# Reading a nanobody interface on ribosomal protein L29

The target is bacterial 50S ribosomal protein L29, a small protein of the large ribosomal subunit. The binder is a nanobody of 120 residues, and both chains are numbered sequentially from their first residue.

Target sequence: MARGWESKAIESQQDDAERKPAERSPLTPDERARLQQRAGLQLALAETQAQMGAACRPAHREMLKLRLDAIQDQLKDL

Starting binder sequence: QVQLQESGGGLVQAGGSLRLSCAASGSIFSILLMGWYRQAPGKQRELVAAISSRGRTAYANSVKGRFTISRDNAANTVYLQMNSLKPEDTAVYYCNVLPLPVPLNAADYWGQGTQVTVSS

## The site

No binding has been measured here: every structure and every outcome below is computed.

The nanobody sits on a mostly helical surface of L29. Nonpolar target residues (Leu41, Leu43, Ala44, Met63, Leu66, Ile71) lie among polar and charged ones (Gln37, Glu62, Arg67, Asp73, Gln74). In the starting model, the binder's Leu32 and Leu33 in CDR1, Leu47 in the framework and Ala58 in CDR2 cover much of the nonpolar surface. In CDR3, Leu98, Leu100, Val102 and Ala106 do similar work. Three charge pairs join the chains: binder Arg54 with target Asp73, binder Arg56 with target Asp69, and binder Asp108 with target Arg67.

Each candidate below is built on the best design so far and compared with it.

## CDR3 at positions 102 and 100

The first candidate carries one substitution, Val102→Ile. Val102 lies against the target's Gly40 and Leu41. The predicted status of Val102→Ile is affinity improved over the best design so far, here the starting design. Ile102 keeps both contacts and adds Gln37, which its backbone also hydrogen-bonds. Elsewhere, binder Ala50 now meets Met63. The slightly larger nonpolar side chain probably covers more of the surface. Ile102 is carried forward.

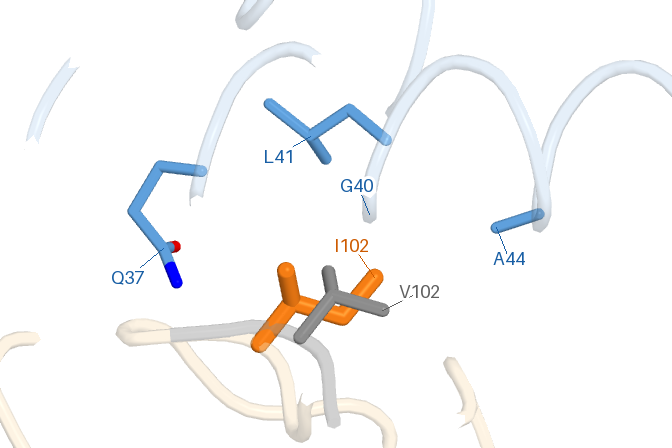
Close-up of Val102→Ile with target residues Gln37, Gly40, Leu41 and Ala44; the old side chain is gray, the new one orange and the target's residues blue. Dashes in these pictures mark polar contacts in a single prediction; the discussion ignores those that don't recur across predictions.

The next candidate is Leu100→Gln, also in CDR3. Leu100 rests against the target's Gln74. The predicted outcome of Leu100→Gln is a large loss of binding to the target. Gln100 still touches Gln74 and hydrogen-bonds to it, but the whole modelled pose shifts and Ala50 loses Met63. The shift may matter more than the local contact, which looks no poorer. Leu100 stays.

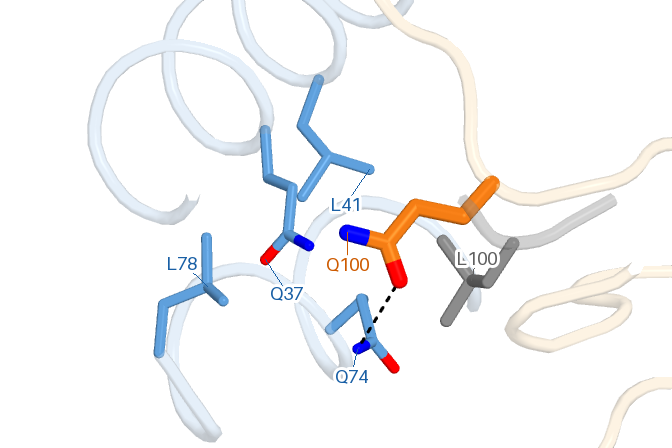
Close-up of Leu100→Gln with target residues Gln37, Leu41, Gln74 and Leu78.

## From CDR1 to Ala106

A triple candidate follows: Arg56→Asn/Pro101→Leu/Ala106→Val. Arg56, in CDR2, covers target Leu66 and forms a salt bridge with Asp69. Pro101 grazes Gln37, and Ala106 sits against Leu43 and Ala44. Against the target, the Arg56→Asn/Pro101→Leu/Ala106→Val form is predicted to perform worse than the best design so far. Asn56 only skims Leu66 and the salt bridge is gone. Leu101 finds no lasting contact, while Val106 trades Leu43 for Gly40. Ser30 gains a hydrogen bond to Gln74, and Phe29 and Leu100 reach Gln37, but Ala50 and Ala58 both lose Met63 and Leu98 loses Ile71. Those lost nonpolar contacts may contribute, though the three substitutions cannot be separated. None is kept.

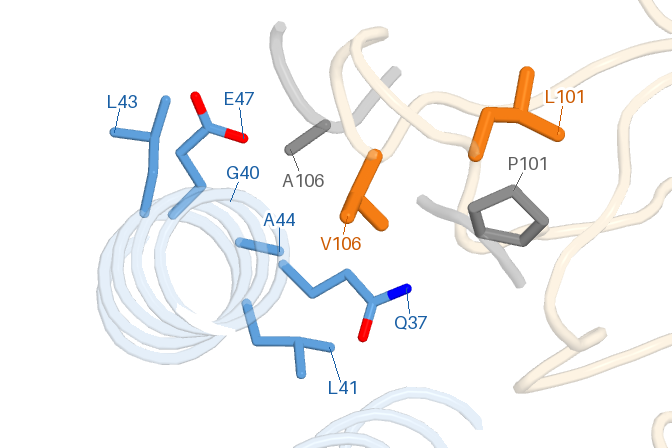
Close-up of Ala106→Val and Pro101→Leu with target residues Gln37, Gly40, Leu41, Leu43, Ala44 and Glu47.

The next candidate is Phe29→Arg/Arg56→Asn/Leu98→Phe/Ala106→Val. Phe29, in CDR1, has no lasting contact. Arg56 and Ala106 have the contacts just described, and Leu98 lies against target Arg67 and Ile71. Applied to this binder, the four substitutions together are predicted to be beneficial for binding the target. Arg29 grazes Gln37 and Gln74, Asn56 again gives up the salt bridge, and Val106 makes no lasting contact. Phe98 holds on to Arg67 and Ile71, where its larger aromatic ring may be an advantage. Nothing here isolates that effect, so the credit belongs to the group. All four are carried forward.

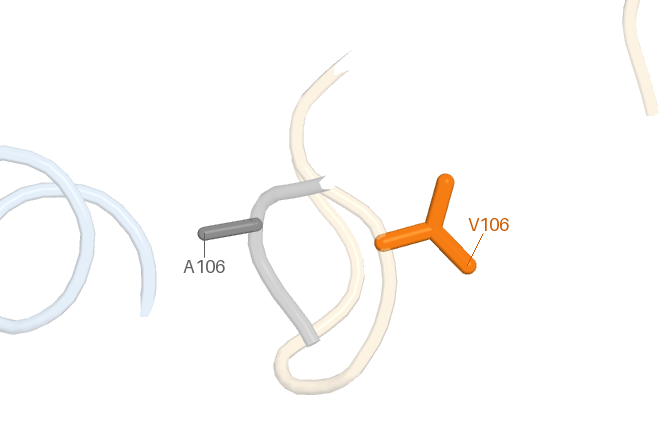
Close-up of Ala106→Val, with the old binder laid onto the new pose; no target residue is close enough to be drawn.

## Position 100 and its surroundings

Leu100→Gln now returns in the new background, where Leu100 still rests against Gln74. With Leu100→Gln, this binder is predicted to grip the target worse. Gln100 touches Gln37, Leu41 and Gln74 only lightly, without a hydrogen bond. Arg54 gains contact with Asp73 and Pro101 with Gly40 and Leu41, while Ile102 loses Leu41. A polar side chain with no hydrogen bond probably repays little of the nonpolar contact it replaces. Leu100 stays.

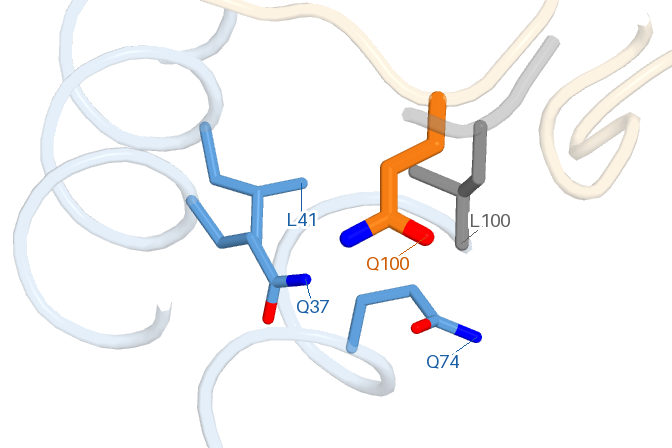
Close-up of Leu100→Gln with target residues Gln37, Leu41 and Gln74.

A related candidate is Ala58→Val/Leu100→Gln/Pro103→Thr. Ala58, in CDR2, lies against target Glu62, Leu100 against Gln74, and Pro103 has no lasting contact. In the Ala58→Val/Leu100→Gln/Pro103→Thr variant, the binder's predicted hold on the target is essentially unchanged. Val58 reaches Met63 as well as Glu62, Gln100 hydrogen-bonds to Gln37 and Gln74, and Thr103 grazes Gly40. Arg29, Leu32 and Ser52 gain contacts with Gln37, Ile71 and Leu66, but Ala50 loses Met63 and Ile102 loses Leu41. Gains and losses may simply offset. The best design so far stands as it was.

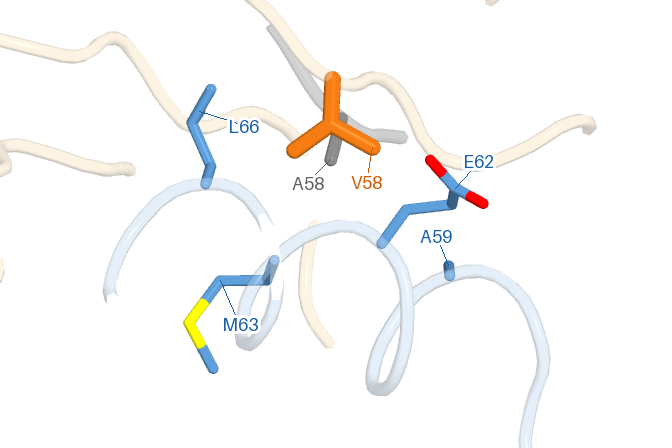
Close-up of Ala58→Val with target residues Ala59, Glu62, Met63 and Leu66.

## CDR1 and its partners in CDR2 and CDR3

The next candidate is Arg29→Ser/Asn56→Asp/Pro101→Gly/Ala107→Gly. Arg29 grazes Gln37 and Gln74, Asn56 grazes Leu66, and Pro101 and Ala107 have no lasting contact. The predicted status of this combination is affinity greatly diminished versus the best design so far. Ser29 keeps only a light touch on Gln37, Asp56 still skims Leu66, and Gly101 brushes Gln37. Leu100 gains Gln37 and Leu41, while Ala50 loses Met63 and Ile102 loses Leu41. Two added glycines probably make CDR3 more flexible, but no single substitution can be blamed. None is kept.

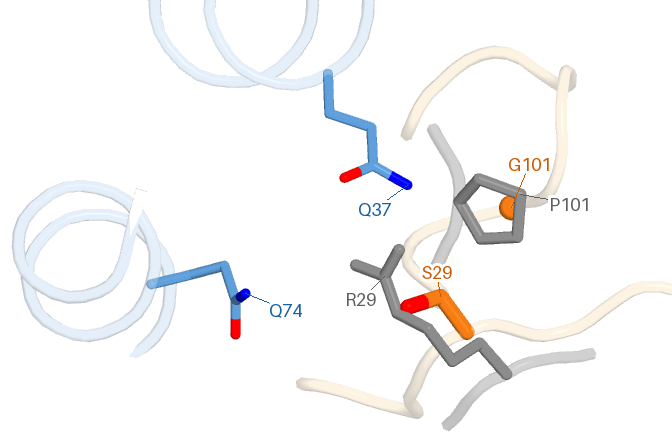
Close-up of Arg29→Ser and Pro101→Gly with target residues Gln37 and Gln74.

Another candidate is Leu32→Gly/Ala50→Pro/Phe98→Leu. Leu32 covers target Ala70 and Gln74, Ala50 meets Met63, and Phe98 lies on Arg67 and Ile71. The predicted outcome of the trio is a large loss of binding to the target. Gly32 touches nothing, Leu98 loses Ile71, and Leu33 loses Met63. Pro50 keeps Met63 and adds Leu66, and Ile102 reaches Gln74, with a backbone hydrogen bond. The smaller side chains at 32 and 98 probably leave nonpolar surface uncovered. The trio is dropped.

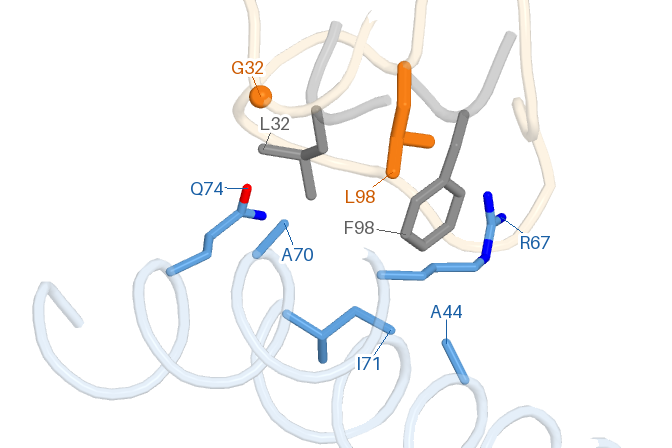
Close-up of Phe98→Leu and Leu32→Gly with target residues Ala44, Arg67, Ala70, Ile71 and Gln74.

Next comes Leu33→Arg/Ala58→Lys/Tyr59→Asp. Leu33 covers target Met63, Leu66 and Arg67, Ala58 lies against Glu62, and Tyr59 grazes Ala59 and Glu62. Against the target, this triple form is predicted to perform far worse than the best design so far. The pose shifts. Arg33 and Lys58 make only light contacts, Asp59 makes none, and Leu47 trades Ala59 and Met63 for Leu66. Arg33 brings a positive charge near the target's own Arg67, which is likely unfavorable. The design is not updated.

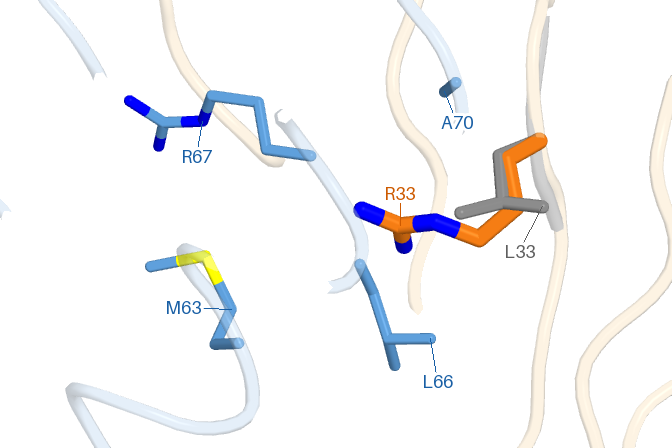
Close-up of Leu33→Arg, with the old binder laid onto the new pose, and target residues Met63, Leu66, Arg67 and Ala70.

The following candidate is Arg29→Lys/Leu100→Ala/Leu104→Gln. Arg29 grazes Gln37 and Gln74, Leu100 rests on Gln74, and Leu104 has no lasting contact. Applied to this binder, the three together are predicted to be detrimental to binding the target. Lys29 touches only Gln37, lightly, and Gln104 brushes Gln36. Ala100 reaches nothing, probably because its side chain is too short. Those three positions revert.

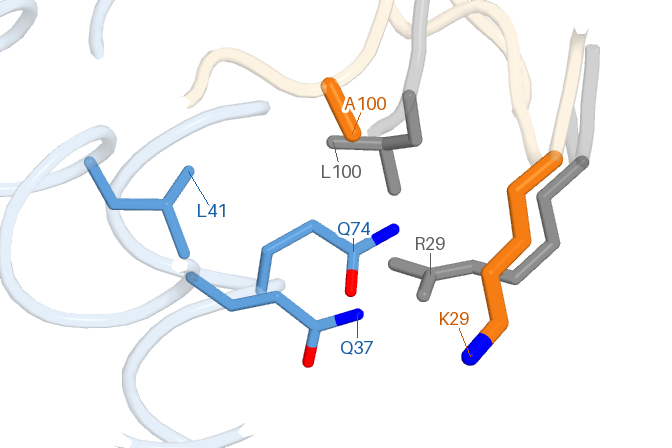
Close-up of Leu100→Ala and Arg29→Lys with target residues Gln37, Leu41 and Gln74.

Leu32→Met/Asn56→Val/Phe98→Tyr/Leu100→Asn changes four positions with familiar contacts: Leu32 on Ala70 and Gln74, Asn56 skimming Leu66, Phe98 on Arg67 and Ile71, Leu100 on Gln74. With these substitutions, this binder is predicted to grip the target worse. Yet Met32 reaches Leu41, Ala70, Ile71 and Gln74, Val56 settles on Leu66, Tyr98 keeps both partners, and Asn100 hydrogen-bonds to Gln37 and Gln74. Ala50 loses Met63 and Ile102 loses Leu41, but the contacts as a whole do not explain the result. None is kept.

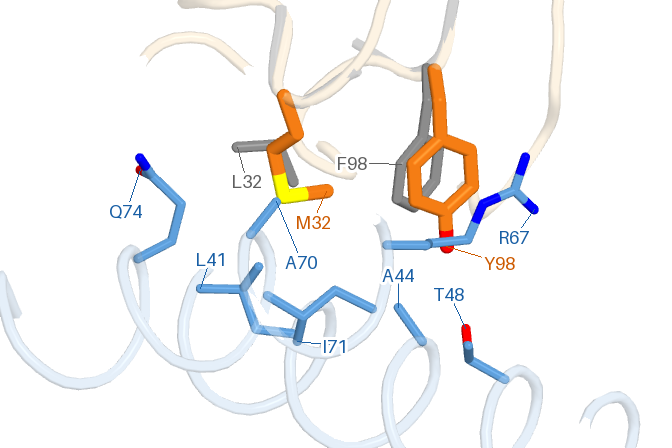
Close-up of Leu32→Met and Phe98→Tyr, with the old binder laid onto the new pose, and target residues Leu41, Ala44, Thr48, Arg67, Ala70, Ile71 and Gln74.

## Asp108 and the target's Arg67

Asp108→Tyr is a single substitution in CDR3, where Asp108 forms a salt bridge with target Arg67. In the Asp108→Tyr variant, the binder's hold on the target is predicted to be much weaker. Tyr108 still lies against Arg67 and hydrogen-bonds to it. What is missing is the negative charge, which probably matters most beside an arginine. Asp108 stays.

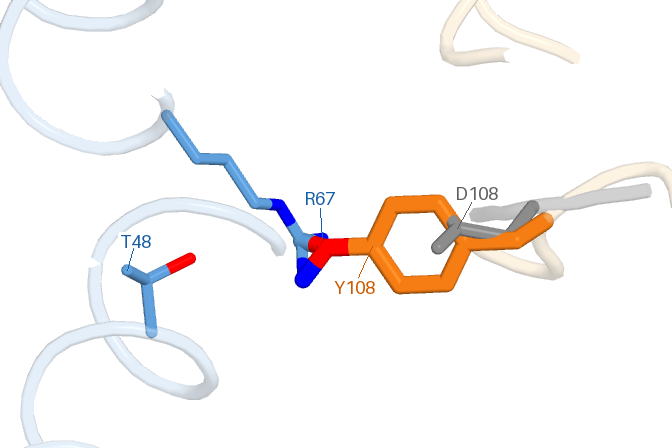
Close-up of Asp108→Tyr with target residues Thr48 and Arg67.

The next candidate is Leu33→Ser/Leu100→Phe/Ile102→Leu/Asp108→His. Leu33 covers Met63, Leu66 and Arg67, Leu100 rests on Gln74, Ile102 on Gly40 and Leu41, and Asp108 pairs with Arg67. The predicted status of this combination is affinity greatly diminished versus the best design so far. The model does not place this variant reliably, so its new contacts cannot be described. Losing the negative charge at 108 may contribute, but the four effects are not separated. All are discarded.

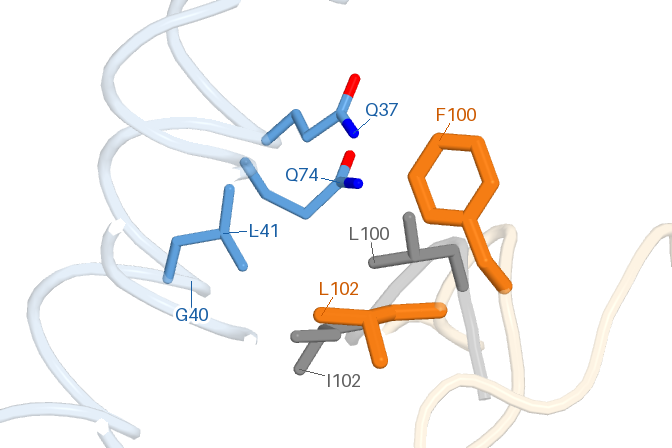
Close-up of Ile102→Leu and Leu100→Phe, with the variant laid onto the earlier design's pose, and target residues Gln37, Gly40, Leu41 and Gln74.

## Around Met63, Leu66 and Arg67

Leu33→Val/Tyr59→Leu/Phe98→Tyr alters the binder's side of this patch. Leu33 covers Met63, Leu66 and Arg67, Tyr59 grazes Ala59 and Glu62, and Phe98 lies on Arg67 and Ile71. The predicted outcome is no real change in binding to the target. Val33 drops Met63 but keeps the other two, Leu59 grazes the same pair, and Tyr98 retains its partners, perhaps because it is still aromatic. The best design so far is not replaced.

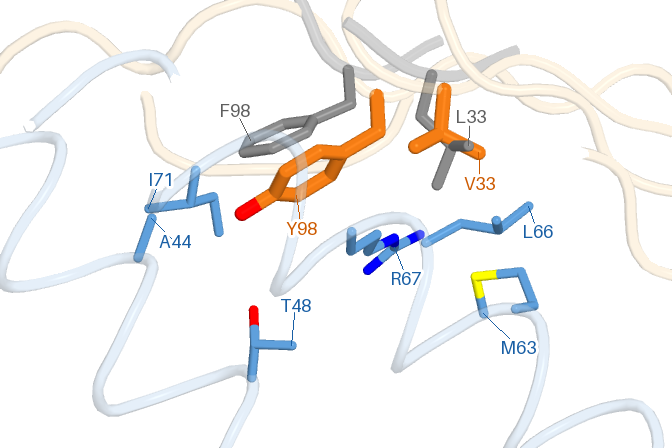
Close-up of Phe98→Tyr and Leu33→Val with target residues Ala44, Thr48, Met63, Leu66, Arg67 and Ile71.

The next candidate is Ser30→Val/Ala58→Val/Leu100→Gln. Ser30, in CDR1, has no lasting contact, Ala58 lies against Glu62, and Leu100 rests on Gln74. Against the target, this triple form is predicted to perform better than the best design so far. Val30 grazes Gln74, and Val58 covers Leu66 as well as Glu62. Gln100 hydrogen-bonds to Gln37 and Gln74 and lies against Leu41. Arg29, Ser52 and Arg54 gain Gln37, Leu66 and Asp73, though Ala50 loses Met63 and Ile102 loses Leu41. The larger nonpolar side chain at 58 may help, but the gain belongs to the trio. All three are carried forward.

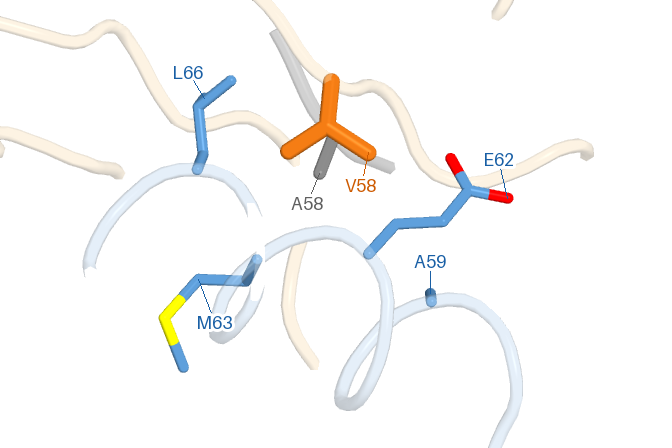
Close-up of Ala58→Val with target residues Ala59, Glu62, Met63 and Leu66.

Arg29→Ser/Leu33→Val/Val58→Ala/Leu104→Gly comes next. Arg29 lies on Gln37, Leu33 on Met63, Leu66 and Arg67, Val58 on Glu62 and Leu66, and Leu104 on Ala39. Applied to this binder, the four together are predicted to be strongly detrimental to binding the target. Ser29 touches nothing, Val33 keeps only Arg67, Ala58 retains both partners, and Gly104 just grazes Leu43. Gln100 also loses its hydrogen bond to Gln37. All four side chains become smaller, which probably thins the contact. The four are dropped.

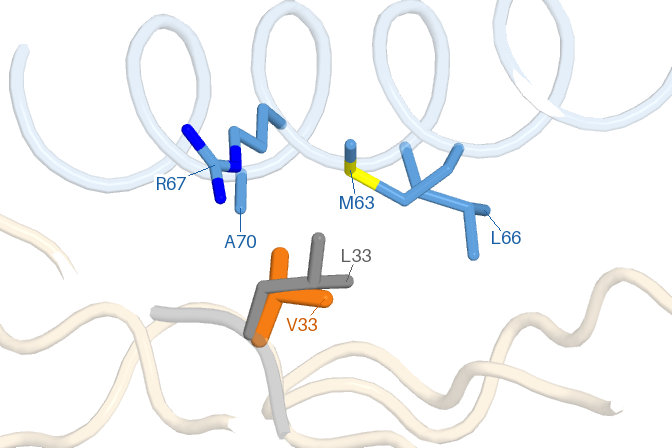
Close-up of Leu33→Val with target residues Met63, Leu66, Arg67 and Ala70.

The next candidate is Leu33→Val/Ser53→Arg/Pro101→Leu. Leu33 has the contacts just given, Ser53 in CDR2 brushes Ala70, and Pro101 lies against Gly40. With these substitutions, this binder is predicted to grip the target worse. Arg53 gains a hydrogen bond to Gln74 and a salt bridge with Asp77. Val33 loses Met63, Leu101 makes no lasting contact, and Gln100 loses its hydrogen bonds to Gln37 and Gln74. Those losses may outweigh the new charge pair. None is kept.

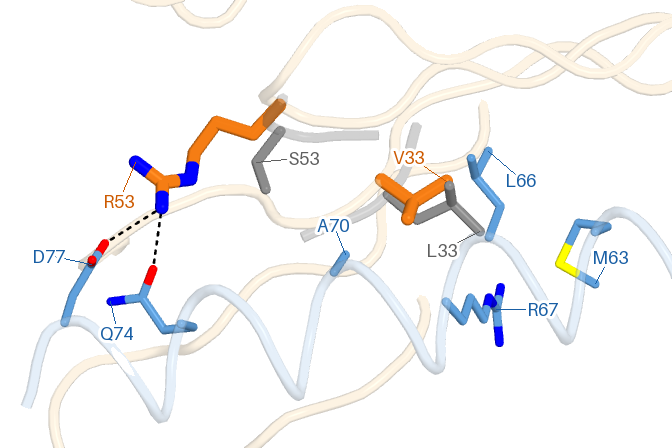
Close-up of Leu33→Val and Ser53→Arg with target residues Met63, Leu66, Arg67, Ala70, Gln74 and Asp77.

## CDR3 beside Gly40 and Ala44

Leu32→Val/Ala50→Trp/Pro103→His/Val106→His spans three loops' worth of contacts. Leu32 covers Ala70 and Gln74, Ala50 grazes Met63 and Leu66, Pro103 grazes Gln36 and Gly40, and Val106 sits on Leu43, Ala44 and Glu47. In this variant, the binder's hold on the target is predicted to be much weaker. Val32 and His103 keep their contacts, His106 hydrogen-bonds to Glu47, and Trp50 covers Met63, Leu66 and Arg67. However, Leu33 loses Met63, Leu47 loses Ala59 and Ser52 loses Leu66. The bulky Trp50 may crowd these neighbors. The four are discarded.

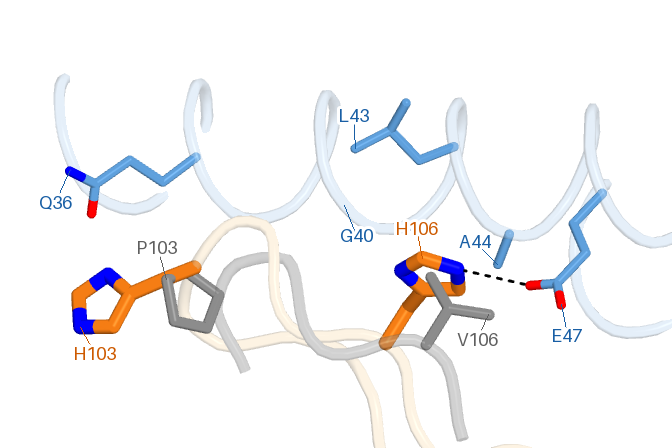
Close-up of Val106→His and Pro103→His with target residues Gln36, Gly40, Leu43, Ala44 and Glu47.

Pro101→Leu is now tried alone, with Pro101 lying against Gly40. The predicted status of Pro101→Leu is affinity diminished versus the best design so far. Leu101 has no lasting contact. Gln100 exchanges its hydrogen bonds to Gln37 and Gln74 for one to the backbone of Gln37, and Ser52 loses Leu66. Proline's rigidity probably helps hold this stretch of CDR3 in place. Pro101 stays.

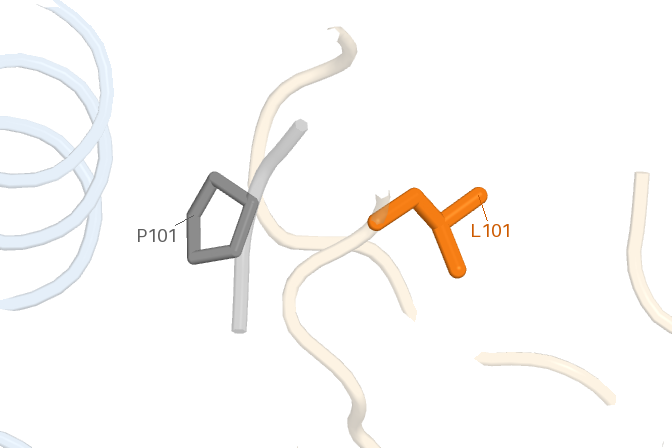
Close-up of Pro101→Leu, with the old binder laid onto the new pose; no target residue is close enough to be drawn.

## The final design

The overall best is the design that took up Ser30→Val/Ala58→Val/Leu100→Gln, on top of Phe29→Arg, Arg56→Asn, Leu98→Phe, Val102→Ile and Ala106→Val. It is predicted to bind far better than the starting design.

Final binder sequence: QVQLQESGGGLVQAGGSLRLSCAASGSIRVILLMGWYRQAPGKQRELVAAISSRGNTVYANSVKGRFTISRDNAANTVYLQMNSLKPEDTAVYYCNVFPQPIPLNVADYWGQGTQVTVSS

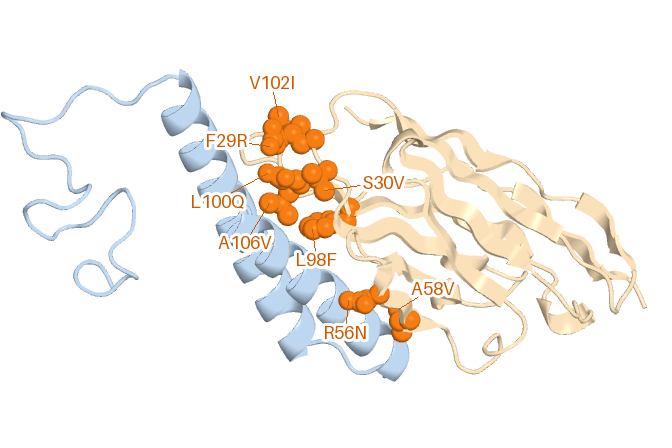
The whole final complex, with the target pale blue, the binder pale orange and the side chains that differ from the start as orange spheres.

## What this target wants from a binder

The predictions favor a nonpolar center with a few well-placed polar contacts. Leucine suits positions 32 and 33, over Ala70 and Gln74 and over Met63, Leu66 and Arg67. Every replacement tried there came in company: glycine at 32, and arginine or serine at 33, accompany large losses, while valine at 33 is tolerated in one combination and not in two others. Position 98 favors an aromatic ring against Arg67 and Ile71, with tyrosine a possible alternative to phenylalanine. At 58, valine appears in neutral and improved combinations, whereas lysine accompanies a large loss.

In CDR3, two lessons rest on single substitutions: isoleucine is favored over valine at 102, and proline over leucine at 101. Asp108 needs its negative charge opposite Arg67, since even a tyrosine that hydrogen-bonds there is predicted to be much worse. Position 100 depends on context: glutamine alone is unfavorable in two earlier backgrounds, yet belongs to the best design alongside Val30 and Val58, where it hydrogen-bonds to Gln37 and Gln74.

The things to avoid are positive charge at 33, added glycines in CDR3, and, more tentatively, proline or tryptophan at 50. A new contact is not enough by itself: several candidates gain hydrogen bonds or a salt bridge and are still predicted to bind worse.